Side-chain replacements in a nanobody against a ribosomal subunit interface protein

The target is a ribosomal subunit interface protein from Spirochaetales.

Target sequence: MRTDIKAVHFDLKDPTKEYLEKKFRKISYGERFIEDLHLTLTKENTSFTAEVNVHTHWGELFHLKEEAKDLVEAIDKLFDKLDYKIAKEKSKIQDHHVEKPEKE

Starting nanobody, numbered sequentially along the chain: DVQLVESGGGLVNPGGSLRLSCAASGRTMGPAAMGWFRQAPGKEREFVVAISLLGITKDAVSLEGRFTISRDNAKNTVYLQINSLRPEDTAVYYCASQGPGGPGLSANPEDYAYWGQGTLVTVSS

In silico complex, binder last:
Amino acid sequence: MRTDIKAVHFDLKDPTKEYLEKKFRKISYGERFIEDLHLTLTKENTSFTAEVNVHTHWGELFHLKEEAKDLVEAIDKLFDKLDYKIAKEKSKIQDHHVEKPEKE
Amino acid sequence: DVQLVESGGGLVNPGGSLRLSCAASGRTMGPAAMGWFRQAPGKEREFVVAISLLGITKDAVSLEGRFTISRDNAKNTVYLQINSLRPEDTAVYYCASQGPGGPGLSANPEDYAYWGQGTLVTVSS
């Protein structure tokens, strides 16, 4: 999994880096399904935005975004969504049904 | 299915500098912690320095900050800058990766799942 992380309008401090790395370790089960992961953390006027773009090995692209007043809270919310989305995308691929549109 | 390839070793004069590179191939660098170890002739493998995904580092205290690690996640490459080289720095230098789900920064070689073949650095005496 290729990983890129940006902090916009603020500097990541070491305690926050350690916390973020712990979050990445918890989704390590998903690393083999992800080709690229781009995380952006942005300081807004009164809040923080955490957003991620993920490109899977089978060509799916998804974007997740969370906002909170506290940076750690924004990270927590984003990684909860990310964990759920990775598990959902993994389940789709492990389903042996060939993807077939229901529309005709 | 990790392949780590070190390069940049060679013969250098005392007081010189050298930059080692470690190219990771396959799916293995990712968010993993990466490290440099070295092994001098007749000695056990020794921790040099490690770096986390976001650039937090851990150094061997005895090396007095002469060894600087960096990583380029976009290129799957780790670097070791060695300054003020001394004859006692003569060793084979190994790049190592913890792989997925590792414990983070560690000086313990048993915490590293993947190893390169090594590159020889020789400092003339």

All structures and outcomes here come from computation, and none has been measured experimentally.

The first mutant carries L53F and K58L in the binder's CDR2. L53 lies against target T3, I5, E21 and F24, while K58 has no lasting contact. The pair is predicted to be beneficial and becomes the baseline. F53 retains T3, I5 and a backbone hydrogen bond to E21, and L58 stays off the target. An aromatic ring may suit this partly nonpolar patch, but the contacts show no obvious gain.

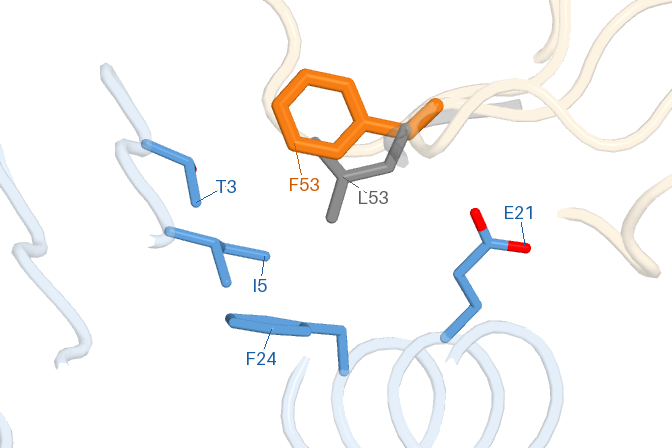
Binder L53F beside target T3, I5, E21 and F24, with the old side chain gray, the new one orange and target residues blue. Only one of the repeated predictions is pictured each time, with dashes for its possible hydrogen bonds; the text follows the consensus of the predictions, so the two can differ.

S52T and I56R follow, also in CDR2. S52 hydrogen-bonds to target E21, and I56 rests on target D14, K17 and E18. Computed binding goes up, so both are kept. T52 preserves the hydrogen bond and adds packing, while R56 forms salt bridges with E18 and E21. F53 now touches E21 and F24, although two backbone hydrogen bonds to E21 disappear. Pairing a positive charge with this acidic helix face plausibly helps, though either replacement could contribute.

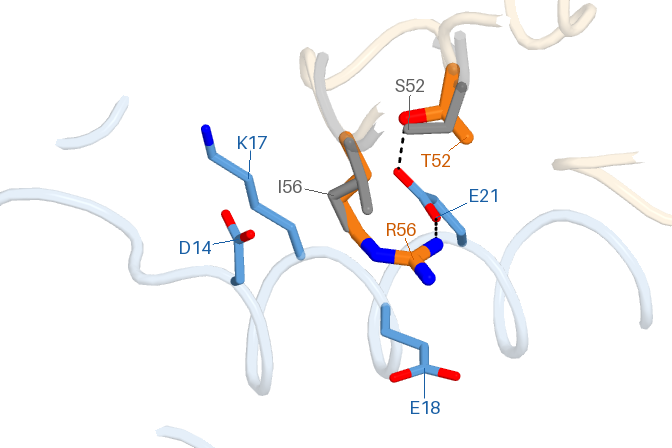
Binder I56R and S52T with target D14, K17, E18 and E21.

Next, R56K changes the residue bridging target E18 and E21, and P103G changes a CDR3 proline that grazes target R25. The mutant is expected to reduce affinity sharply. It has no reliable placement on the target. Lysine keeps the charge but lacks arginine's broad hydrogen-bonding group, while glycine may loosen the loop.

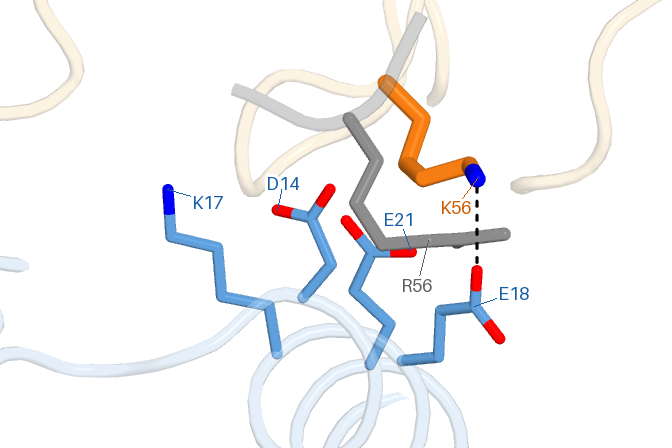
Binder R56K near target D14, K17, E18 and E21.

R56K is then paired with P31G in CDR1, where the proline contacts target M1 and E31. Computed binding falls steeply, and the complex is left uncertain. The shared lysine is a suspect in both mutants, but each also swaps a proline for glycine, so its effect is not isolated.

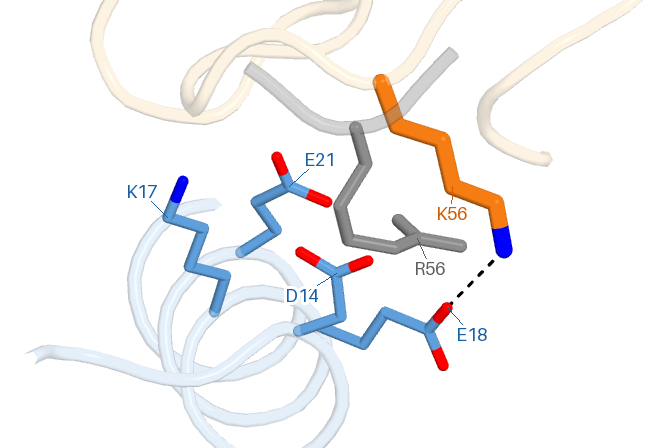
Binder R56K, from the mutant with P31G, near target D14, K17, E18 and E21.

L54A comes with G104L. Binder L54 nestles among target I5, K17, L20 and E21, whereas G104 only brushes target R25. This pair is predicted to be strongly deleterious. No convincing binding mode emerges. Alanine probably leaves a nonpolar hollow underfilled, and the added leucine could also crowd CDR3.

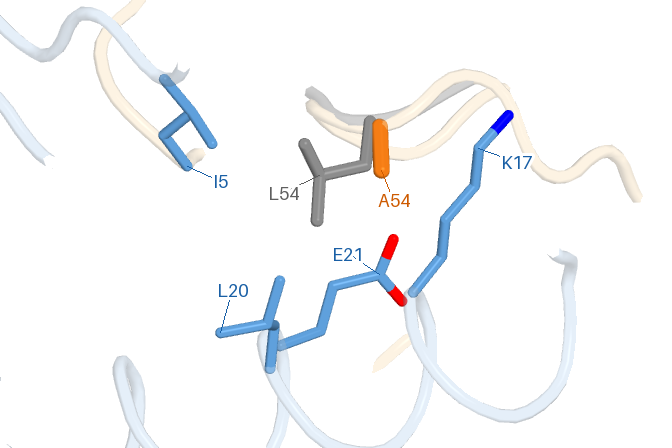
Binder L54A, overlaid on the baseline pose, with target I5, K17, L20 and E21.

In F53G with P100T, the binder's F53 starts against target I5, E21 and F24, and its P100 at the fringe of target S28 and E31. A large reduction in affinity is expected. The model cannot settle on a complex, perhaps because glycine removes all the ring's packing, though CDR3 loses a proline too.

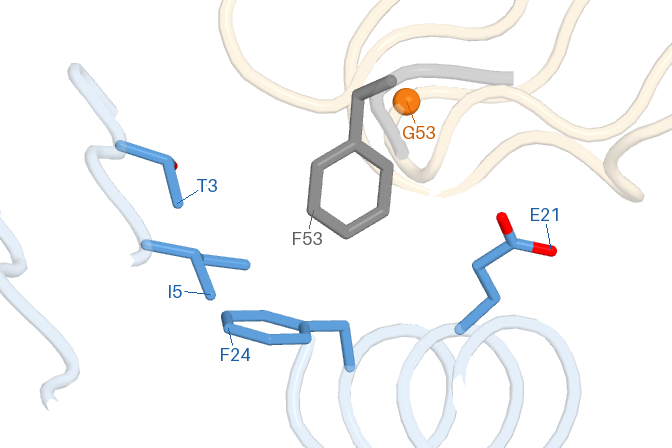
Binder F53G, superposed on the baseline pose, with target T3, I5, E21 and F24.

G30H and L54E alter a CDR1 glycine skimming target M1 and T3, and the leucine beside target I5 and L20. Computed binding drops far below the baseline. The placement is unreliable, but a carboxylate would likely sit poorly among nonpolar groups and next to target E21. Histidine's bulk may add to the cost.

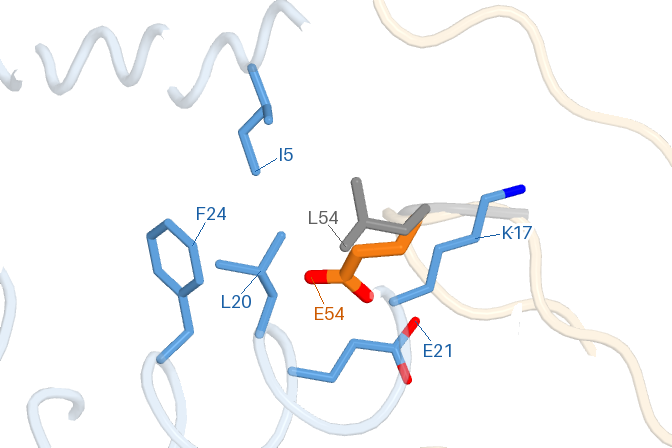
Binder L54E, laid onto the baseline pose, with target I5, K17, L20, E21 and F24.

G30R and F53Q change the same peripheral glycine and the ring lying on target I5, E21 and F24. The prediction is strongly deleterious. With no trustworthy structure, one can only infer that polar glutamine substitutes poorly for the ring, or that arginine does not fit in CDR1.

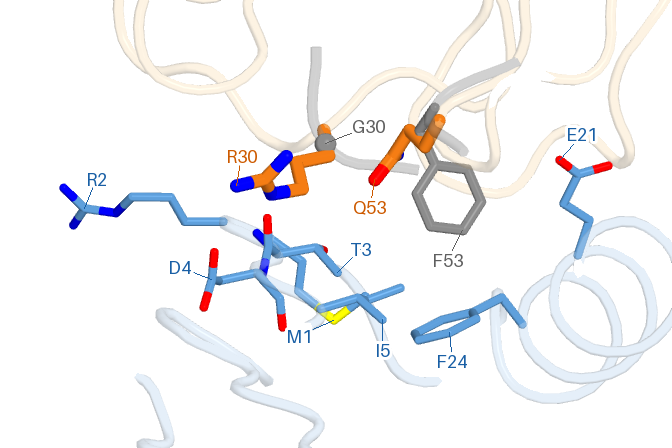
Binder F53Q and G30R, overlaid on the baseline pose, with target M1 to I5, E21 and F24.

T52S is combined with Q98E in CDR3. T52 both hydrogen-bonds to and packs against target E21, while Q98 has no persistent partner. Computed binding goes down markedly. S52 keeps the hydrogen bond and E98 gains a salt bridge to target R25, but the binder shifts, separating its P31 from target M1 and its F53 from target I5. The new ion pair apparently cannot offset the lost packing.

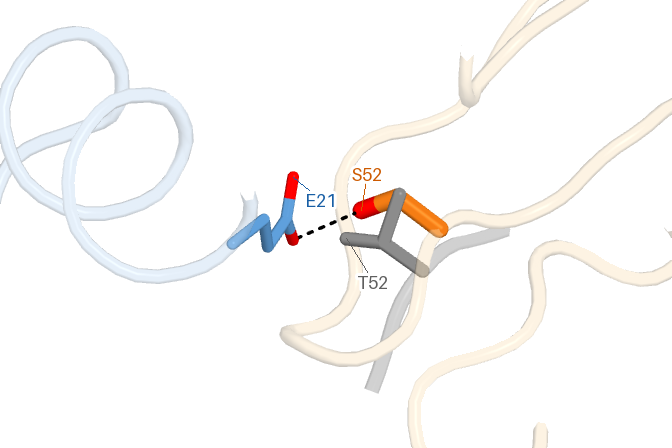
Binder T52S beside target E21.

The next mutant has F53D and G101N. F53 covers target I5, E21 and F24, and binder G101 lightly touches target S28. These replacements are expected to reduce affinity greatly. The docking is unresolved. Aspartate would give up the aromatic surface and bring a negative charge near E21, while asparagine may constrain CDR3.

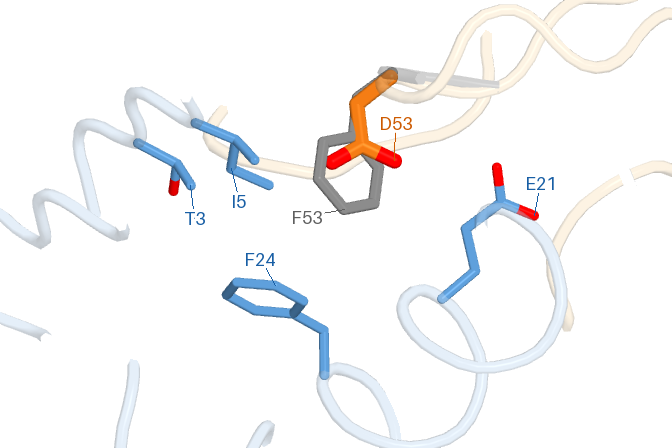
Binder F53D, superposed on the baseline pose, with target T3, I5, E21 and F24.

G101R and P103T modify CDR3 residues in marginal contact with target S28 and R25, respectively. Together they are predicted to be highly deleterious. T103 packs against R25, but R101 puts a positive charge close to that same arginine, and binder F53 loses contact with target E21. Repulsion is a reasonable explanation, although the lost proline may also matter.

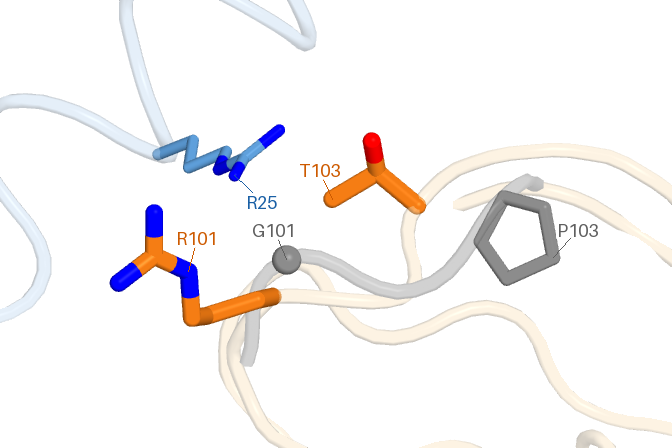
Binder G101R and P103T near target R25, with the old binder laid onto the new pose.

P31T arrives with G99P. Binder P31 leans on target M1 and E31, while G99 in CDR3 makes no regular contact. The mutant is expected to enhance affinity and becomes the baseline. T31 packs against target F24 and E31 and hydrogen-bonds to the latter, which proline's side chain cannot do. P99 remains off the target but might stiffen its loop, so the credit cannot be assigned.

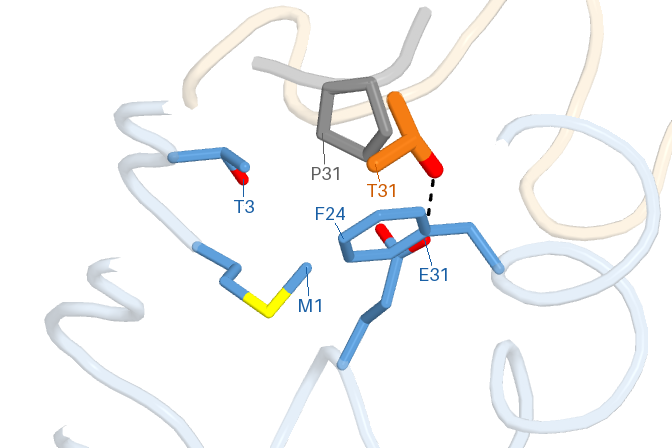
Binder P31T with target M1, T3, F24 and E31.

T31S and G101P then change the threonine on target F24 and E31, and the glycine skirting target R25 and S28. Computed binding declines sharply. S31 retains the hydrogen bond but loses the packing, while P101 settles against S28. Threonine's methyl group may be important, or proline may distort CDR3.

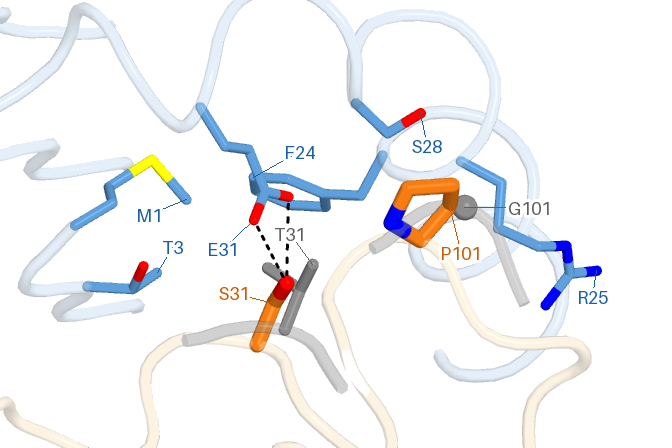
Binder T31S and G101P with target M1, T3, F24, R25, S28 and E31.

F53W is paired with P103D. In this baseline, F53 contacts target E21 and F24, and P103 just reaches target R25. The pair is predicted to be very deleterious. W53 touches T3, I5 and F24 but not E21. D103 forms no salt bridge, although the backbone of binder G102 gains a hydrogen bond to R25. The larger ring may fit less well, but the contacts do not explain so large a loss.

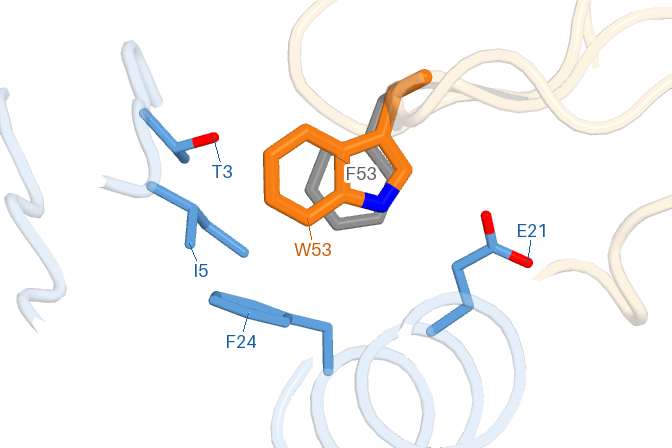
Binder F53W with target T3, I5, E21 and F24.

T31Y and P100N replace the threonine bonded to target E31 and a proline glancing off target S28. Computed binding goes down, though less dramatically. Y31 reaches target M1, F24 and S28, and both new residues hydrogen-bond to E31. These added contacts do not account for the decline, which might reflect tyrosine's bulk or a looser CDR3.

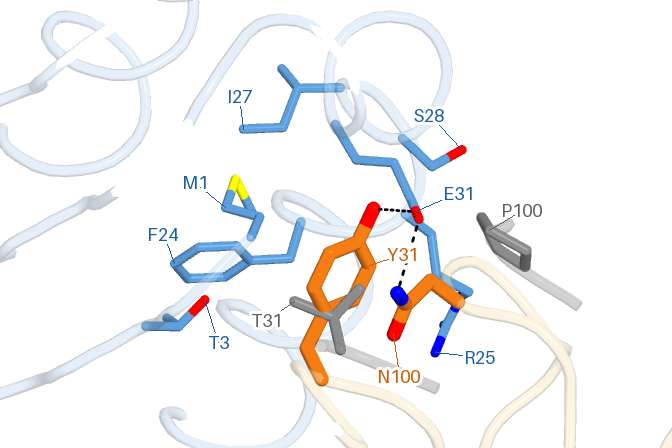
Binder T31Y and P100N with target M1, T3, F24, R25, I27, S28 and E31.

F53L and R56I restore two starting residues. F53 lies on target E21 and F24, while R56 spans target D14, K17, E18 and E21, with a salt bridge to E21. A large loss of affinity is expected. L53 touches T3 and F24, I56 touches only K17 and E18, and the backbone hydrogen bond of binder L54 moves from K17 to E21. Losing both side-chain contacts with E21, especially the salt bridge, is a likely cause.

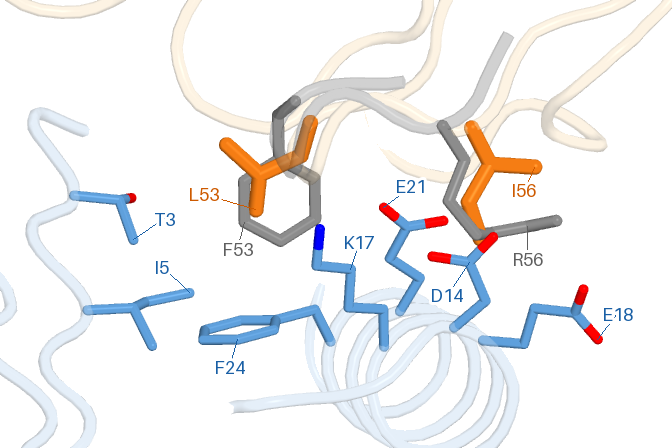
Binder R56I and F53L with target T3, I5, D14, K17, E18, E21 and F24.

The best design overall carries P31T, S52T, L53F, I56R, K58L and G99P. Its predicted binding is far better than that of the start, with moderate confidence in the modelled interface.

Final sequence: DVQLVESGGGLVNPGGSLRLSCAASGRTMGTAAMGWFRQAPGKEREFVVAITFLGRTLDAVSLEGRFTISRDNAKNTVYLQINSLRPEDTAVYYCASQPPGGPGLSANPEDYAYWGQGTLVTVSS

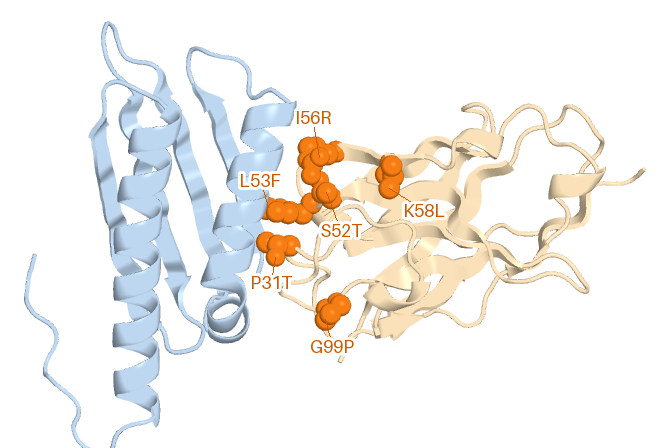
The final complex, with the target pale blue, the binder pale orange and side chains that differ from the start as orange spheres.

The predictions favor a binder whose CDR2 grips the target helix around E21. Binder position 52 suits threonine, which hydrogen-bonds to and packs against E21. Position 53 suits phenylalanine against target E21 and F24, and position 54 suits leucine beside target I5 and L20. At 56, arginine lies along the helix and pairs with E21. In CDR1, threonine at 31 offers a hydroxyl to target E31 and packing to target F24, while binder T28 hydrogen-bonds to the backbone of target M1.

Since every mutant changes two residues, the cautions are inferences. The predictions disfavor small or acidic residues at binder positions 53 and 54, glutamine or tryptophan at 53, lysine at 56, serine at 31 or 52, and positive charge near target R25. They also favor leaving binder G30 and the proline- and glycine-rich stretch from P100 to G104 intact, since every mutant altering them lowers computed binding, even when it adds contacts.